# Fitting a nanobody to a DUF4286 domain-containing protein

A tyrosine projects from a helix of the target, a DUF4286 domain-containing protein from Bacteroidales. Around it, charged and nonpolar helix residues join neighbouring strands to form the site that a nanobody is modelled to cover.

Target sequence: MIVYNTTFHAHNDAVERFLEWLRAEYIPKATVDGRLSEPRLTLVLNAEESDGRNYSLQFRASDVDTLRAWYEEVGDDLVEEMAKRFGHQVAGFSTLLEEVDL

Starting nanobody: QVQLVESGGGLVQAGGSLRLSCAASERTIFIKAMGWFRQAPGKEREFVAAIKLRDNSTDYADSVKGRFTISRDNNKNTISLQMNSLKPEDTAVYYCAAIIGERFRGGGVDEIHWGQGTQVTVSS

Co-folded model of the target and the binder:
């Protein structure tokens, strides 16, 4: 299994609106076809005196080829919508992780 | 750092054909578009052709329409440029380019990643 992680920086004046949009639009649209599953949203706790908050949003996918197909067919459009809606108030960086057995 | 590797350049007589290839690393997941630019000596780099990975839609510079065809290898991070009916004015260094969505900032400009280039020379 792989984990699609995106770390977002959201400016303080957009945090509430951004999280509401993630819950209502981004996450449902990203998971509707089942290629991405198990959404997990976490707050990064080490940024006390900054102009925004950092959030990690993770999904599981079965393999790299599944994630690539999803990004091409769905994900690119969702990220473009995010960029248009929030402008400079939200930035992100995506990383690909592989689960290892414990 | 995205690595783009071009191949297929060379010397060809006018009227001939060449096929260029460009491969991105298999690990590069978030490719939005790939394409080709070219730069002749003493000139600015100019657009040649592009393909969007979302829907495989293509775009071409007017100067190459009908002669050049950009294509994508299915399920791979590889594009090709088939160049037919080549002319001396097509002589240039051809650069592969990619737009990567790994980083984004709303209201910003997408970053273009460039290959090292491959020389195409068309002789009379």
């Amino acid at each position: 299994m792989i984990v699609y992680n995106t770390t977002f920086h959201a400016h303080n004046d957009a945090v509430e609106r951004f999280l509401e949009w993630l819950r209502a639009e981004y996450i449902p649209k990203a998971t509707v076809d089942g290629r991405l599953s198990e959404p997990r949203l976490t707050l990064v706790l080490n940024a006390e005196e900054s102009d925004g908050r950092n959030y990690s949003l993770q999904f599981r996918a079965s393999d790299v080829d599944t994630l690539r197909a999803w990004y091409e067919e769905v994900g690119d459009d969702l990220v473009e919508e995010m960029a248009k809606r929030f402008g400079h108030q939200v930035a992100g960086f995506s990383t690909l992780l592989e689960e290892v057995d414990l | 750092q995205v690595q783009l590797v071009e191949s297929g350049g060379g010397l060809v007589q006018a009227g001939g054909s060449l096929r260029l290839s460009c491969a991105a690393s298999e690990r590069t997941i978030f490719i939005k578009a790939m394409g080709w630019f070219r730069q002749a000596p003493g000139k600015e780099r100019e657009f040649v052709a592009a393909i969007k990975l979302r829907d495989n839609s293509t775009d071409y510079a007017d100067s190459v329409k009908g002669r050049f065809t950009i294509s994508r290898d299915n399920n791979k991070n590889t594009i090709s440029l088939q160049m037919n009916s080549l002319k001396p004015e097509d002589t240039a260094v051809y650069y592969c380019a990619a737009i990567i969505g790994e980083r984004f900032r709303g209201g910003g400009v997408d970053e273009i990643h460039w290959g090292q280039g491959t020389q195409v020379t068309v002789s009379s």

All structures and outcomes here are computed predictions, plausible but untested by experiment. Numbering runs sequentially along each chain, without an antibody scheme. Mutations are always in the binder, and each variant is compared with the parent sequence, the best design up to that point.

## I29E

What happens when glutamate replaces this CDR1 isoleucine?

Result: The mutation is predicted to destabilize the complex severely. I29 lies against the target's L67, R68 and L96, whereas the variant has no reliable placement. Burying a charge beside leucines probably costs more than the nearby arginine can repay.

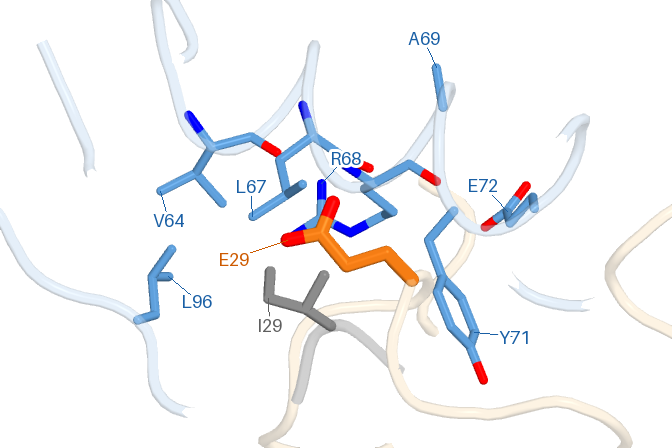
I29E is laid onto the parent's pose, with the old side chain gray, the new one orange and target residues, including L67, R68 and L96, blue. In every panel, a dashed line is a polar contact in that particular model; the text follows the consensus of the predictions, so the two can differ.

## F104T

How does a small threonine fare in place of this CDR3 phenylalanine?

Result: Computed binding goes down. T104 keeps the backbone hydrogen bond to target G92 and still meets V79 and M82, but no longer reaches V90 or A91. The ring seems to fill a nonpolar hollow that threonine leaves partly empty.

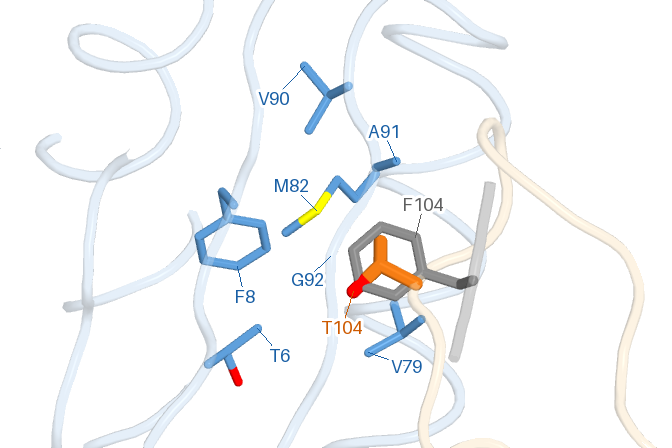
F104T is shown with target V79, M82, V90, A91 and G92.

## R103K

Does it matter which positive residue occupies this CDR3 position?

Result: Computed binding is about level, and R103 stays. Both side chains rest against target F93, suggesting that a hydrocarbon stem serves here without arginine's particular tip.

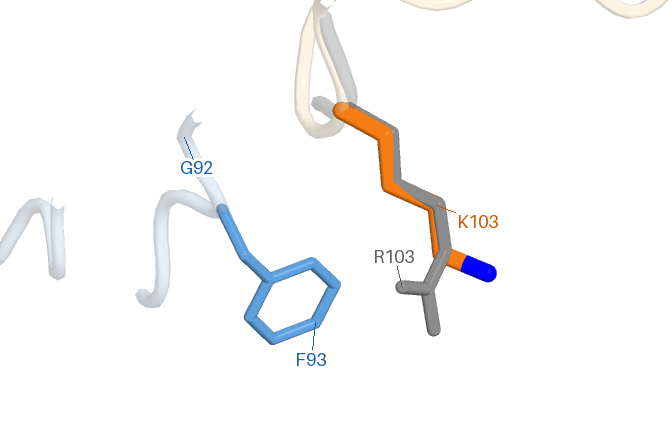
R103K is shown beside target G92 and F93.

## E26D

What follows from shortening this acidic CDR1 side chain?

Result: Predicted stability hardly moves, so E26 remains. Either residue hydrogen-bonds to target R68 through its backbone, which may explain why losing a methylene matters little.

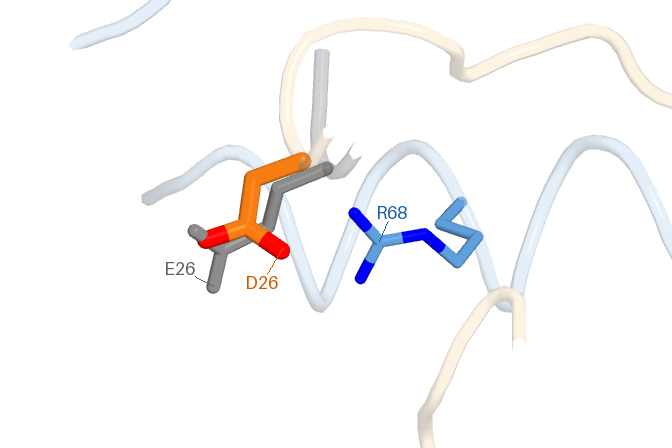
E26D is shown beside target R68.

## F30N

What does asparagine do in place of this CDR1 phenylalanine?

Result: Computed binding goes down sharply. F30 nestles among target Y4, Y71 and S94, and with asparagine the binder's position becomes uncertain. A small polar amide is probably a poor substitute for a ring among aromatic neighbours.

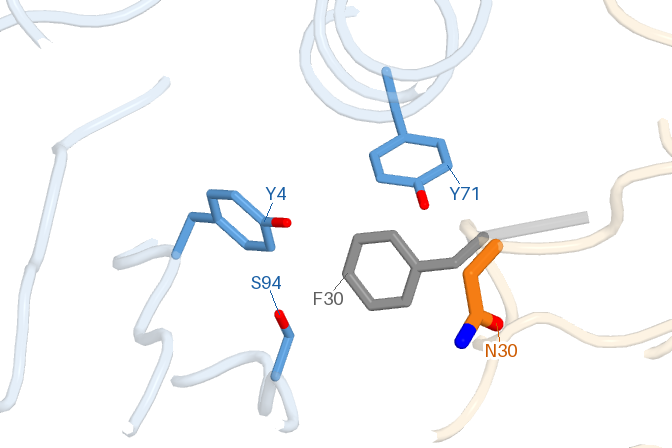
F30N is shown with target Y4, Y71 and S94.

## I29V

How does the complex respond to trimming this CDR1 isoleucine to valine?

Result: I29V is predicted to stabilize the complex and joins the parent sequence. Valine retains the contacts with target L67, R68 and L96. Meanwhile, binder F30 reaches target L96, and binder N77 gains a hydrogen bond to target R68. A smaller side chain that remains nonpolar may let the loop settle more comfortably.

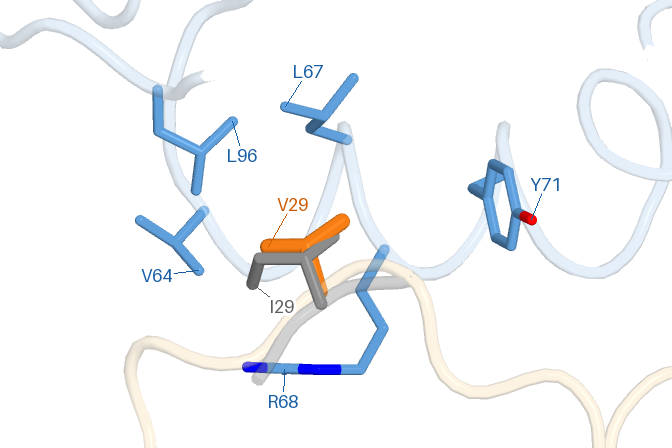
I29V is shown with target L67, R68 and L96.

## F30Y

What is the effect of adding a hydroxyl to this CDR1 ring?

Result: The addition is predicted to destabilize the complex greatly, and F30 stays. Phenylalanine touches target Y4, Y71, S94 and L96, but the tyrosine variant cannot be placed with confidence. Taken with F30N, this suggests a snug site with little tolerance for polar groups.

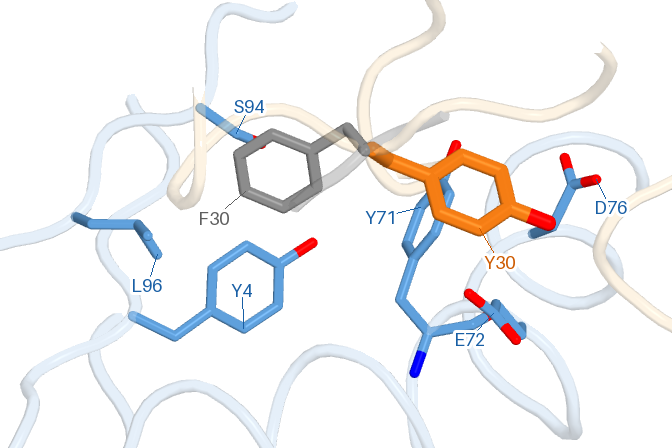
F30Y is laid onto the parent's pose among target Y4, Y71, S94 and L96.

## E102N

What happens when this CDR3 glutamate becomes a shorter, neutral asparagine?

Result: Computed binding goes up, and N102 is carried forward. Its backbone still pairs with target S94, while its packing shifts from target F93 to S94. Binder T28 gains a backbone hydrogen bond to target R68, although binder V29 and F30 lose touch with target L96. A compact amide may be easier than a charge to accommodate against this strand.

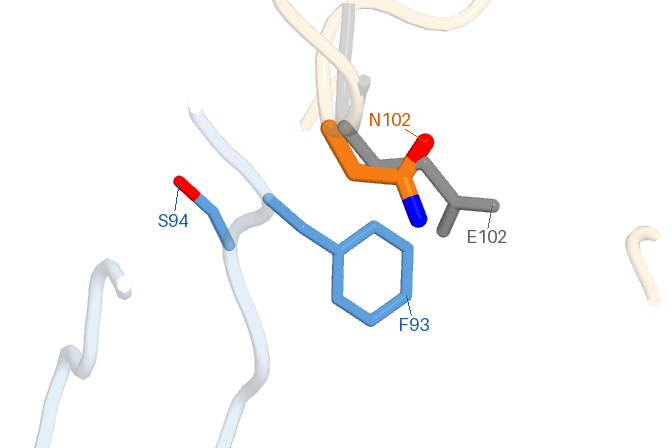
E102N is shown with target F93 and S94.

## E26W

How does a bulky tryptophan fare at this CDR1 position?

Result: Computed binding goes down, so the mutation is dropped. W26 keeps the backbone bond to target R68 and also leans on that residue. However, binder T28 loses its bond to R68, and binder V29 comes away from target L67 and R68. Despite some gains elsewhere, the large ring appears to unseat its neighbours.

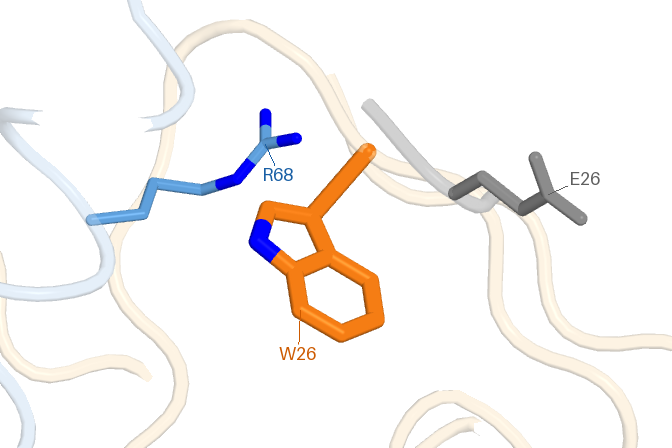
E26W is shown beside target R68, with the old binder laid onto the new pose.

## I31L

Does moving the branch point of this CDR1 side chain matter?

Result: Leucine is predicted to destabilize the complex, and I31 stays. Both residues merely graze target Y71, so direct contacts do not explain the difference. The effect may pass through loop shape: among other shifts, hydrogen bonds disappear between binder N77 and target R68 and between binder G106 and target G87.

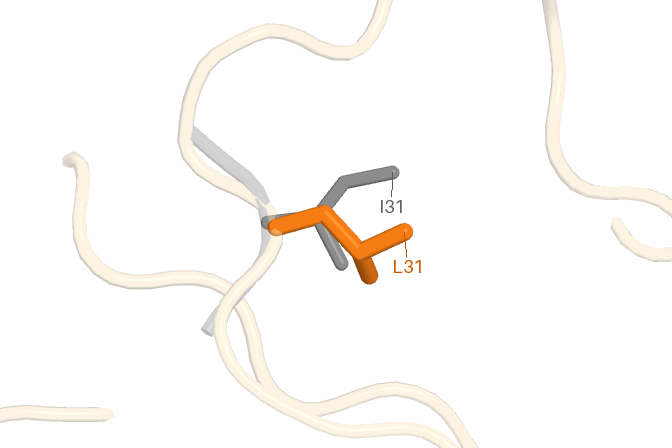
I31L is shown with no target residue near enough to draw.

## G106L

What comes of giving this CDR3 glycine a leucine side chain?

Result: Computed binding goes down steeply. The G106 backbone hydrogen-bonds to target G87 and H88. Leucine gives up those bonds and lies on target V90 and A91, while binder F104 loses contact with V90. It may be competing for the surface that the phenylalanine uses.

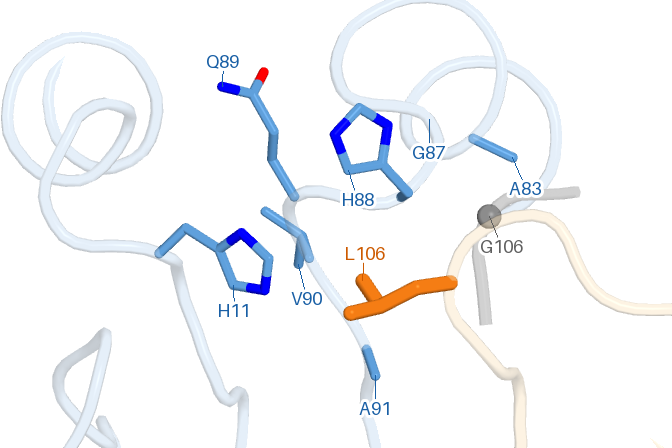
G106L is shown with target G87, H88, V90 and A91.

## T28D/G106D

What happens when aspartates enter CDR1 and CDR3 together?

Result: The pair is predicted to stabilize the complex, and both enter the parent sequence. D28 only brushes target R68, and D106 only brushes target G87 and H88, where the old residues made backbone hydrogen bonds. Binder N77 also leaves R68. In exchange, salt bridges form from binder E26 to target R68 and from binder K32 to target E80, and binder V29 regains target L96. The benefit may lie in this rearrangement, but neither mutation can be credited alone.

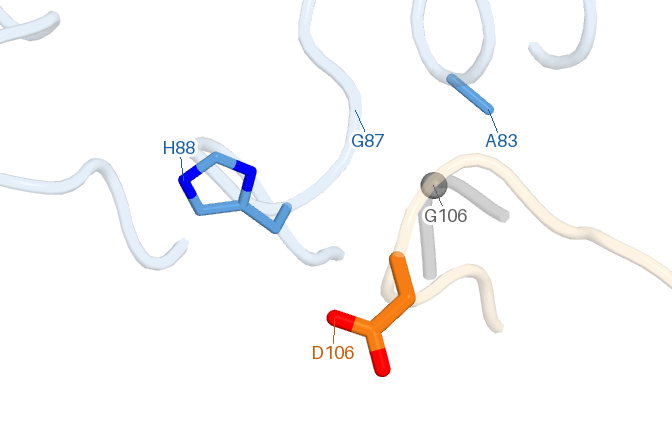
G106D is shown with target A83, G87 and H88.

## A33Q

How does a longer, polar glutamine compare with this CDR1 alanine?

Result: Computed binding is essentially unchanged, and A33 remains. Neither residue makes lasting contact with the target, so the extra atoms presumably have little to act on.

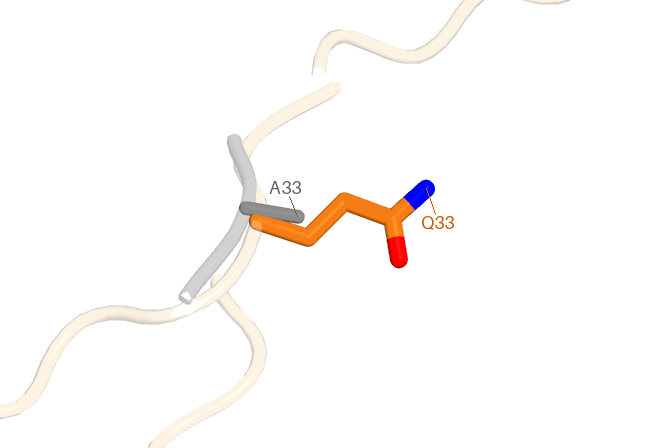
A33Q is shown without target residues, as none lies close enough.

## R54K

What does exchanging arginine for lysine do in CDR2?

Result: The complex is predicted to be about as stable as before, and R54 stays. Either residue forms a salt bridge with target D77, so a positive charge seems sufficient for this contact.

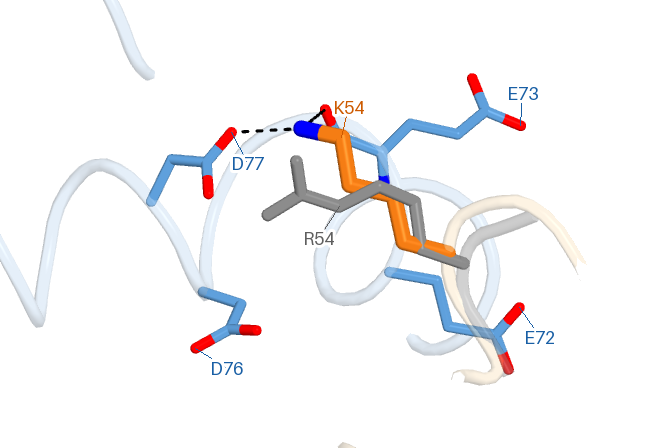
R54K is shown with target E72, E73, D76 and D77.

## N102E/D106G

What happens if these CDR3 positions return to their starting residues?

Result: Computed binding goes down, so N102 and D106 are kept. E102 again meets target F93, and G106 recovers its backbone bond to target G87. However, salt bridges are lost from binder R27 to target E98 and from binder K32 to target E80, as is the hydrogen bond from binder G101 to target Y71. This agrees with the earlier gain from E102N, but leaves the share of D106 unresolved.

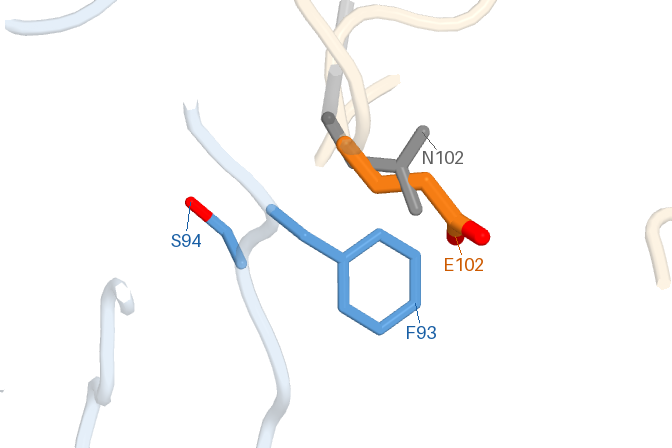
N102E is shown with target F93 and S94.

## L53M

How does unbranched methionine compare with this CDR2 leucine?

Result: Computed binding goes up, and M53 joins the parent sequence. Both residues lie against target E72, so the contacts leave the gain unexplained. Flexible methionine may simply follow the glutamate's hydrocarbon stem more closely.

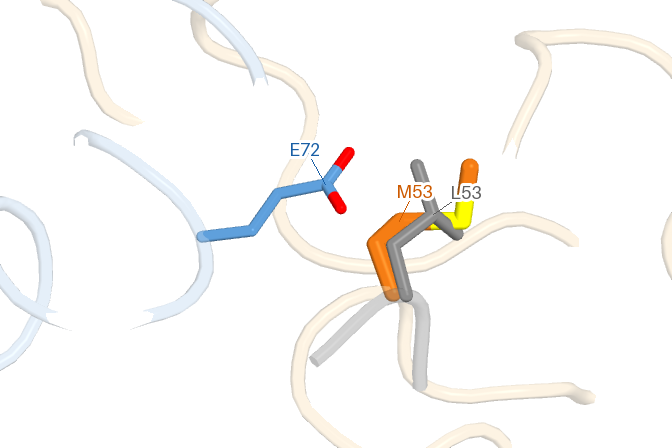
L53M is shown beside target E72.

## R54K/R103E

What follows from combining lysine in CDR2 with a charge reversal in CDR3?

Result: Computed binding holds roughly steady, and neither mutation is adopted. K54 preserves the salt bridge to target D77, and E103 rests on target F93 as arginine does. Since R54K alone is also neutral, charge at binder position 103 probably matters little.

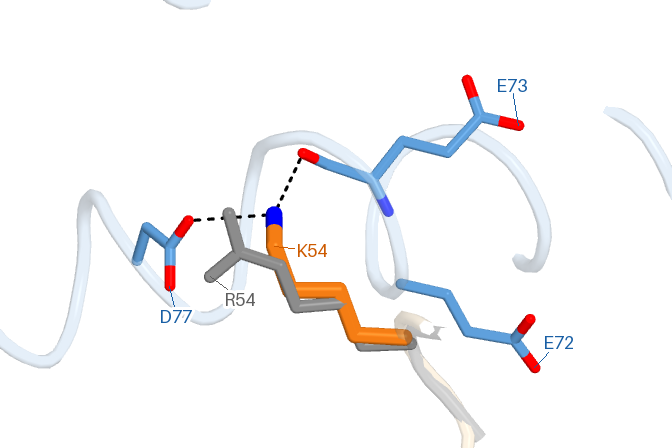
R54K is shown with target E72, E73 and D77.

## G101W

What does tryptophan do in place of this CDR3 glycine?

Result: It is predicted to destabilize the complex strongly, and G101 stays. The backbone hydrogen bond to target Y71 gives way to contacts with target V79 and E80. The loop may need glycine's small size or backbone freedom more than it needs added contact surface.

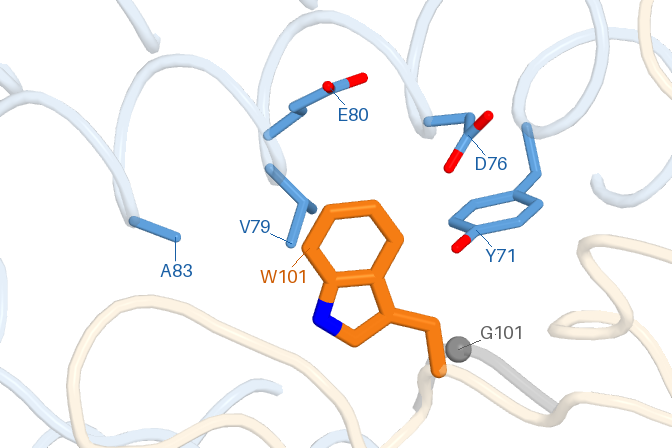
G101W is shown with target Y71, D76, V79, E80 and A83.

## The final design: T28D/I29V/L53M/E102N/G106D

With these mutations together, computed binding is far above that of the starting nanobody.

Best sequence overall: QVQLVESGGGLVQAGGSLRLSCAASERDVFIKAMGWFRQAPGKEREFVAAIKMRDNSTDYADSVKGRFTISRDNNKNTISLQMNSLKPEDTAVYYCAAIIGNRFRDGGVDEIHWGQGTQVTVSS

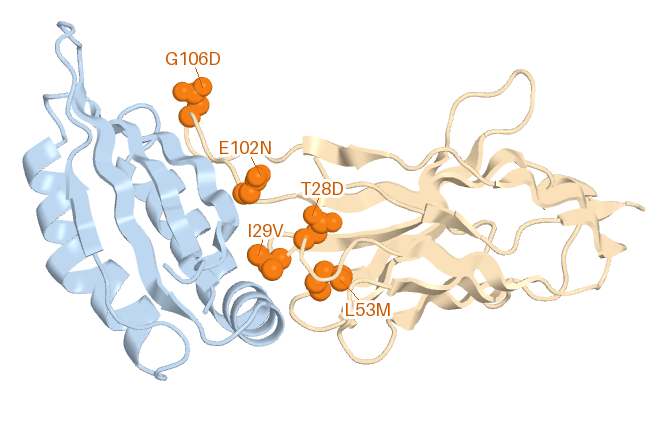
The final complex has the target in pale blue and the binder in pale orange, with side chains that differ from the start as orange spheres.

## What this target wants from a binder

The predictions favor closely fitted nonpolar side chains in CDR1 and CDR3. Binder position 29 prefers a small valine against target L67 and R68. Position 30 prefers phenylalanine among target Y4, Y71 and S94, as does position 104 on the surface formed by target F8, V79, M82, A83 and V90 to G92. Backbone hydrogen bonds tie binder N102 and F104 to target S94 and G92, and binder G101 to target Y71.

Around this core, the favored design pairs opposite charges: binder E26 with target R68, and binder K32, R54 and framework R72 with target D76, D77 and E72, respectively. The predictions also favor binder M53, N102 and the D28/D106 pair, while positions 33 and 103 tolerate the changes tried and position 54 accepts lysine.

They argue against a negative charge at binder position 29, polar groups at 30, a small polar residue at 104, leucine at 31, and bulky nonpolar side chains at 26, 101 or 106, where new contacts come at the expense of existing ones.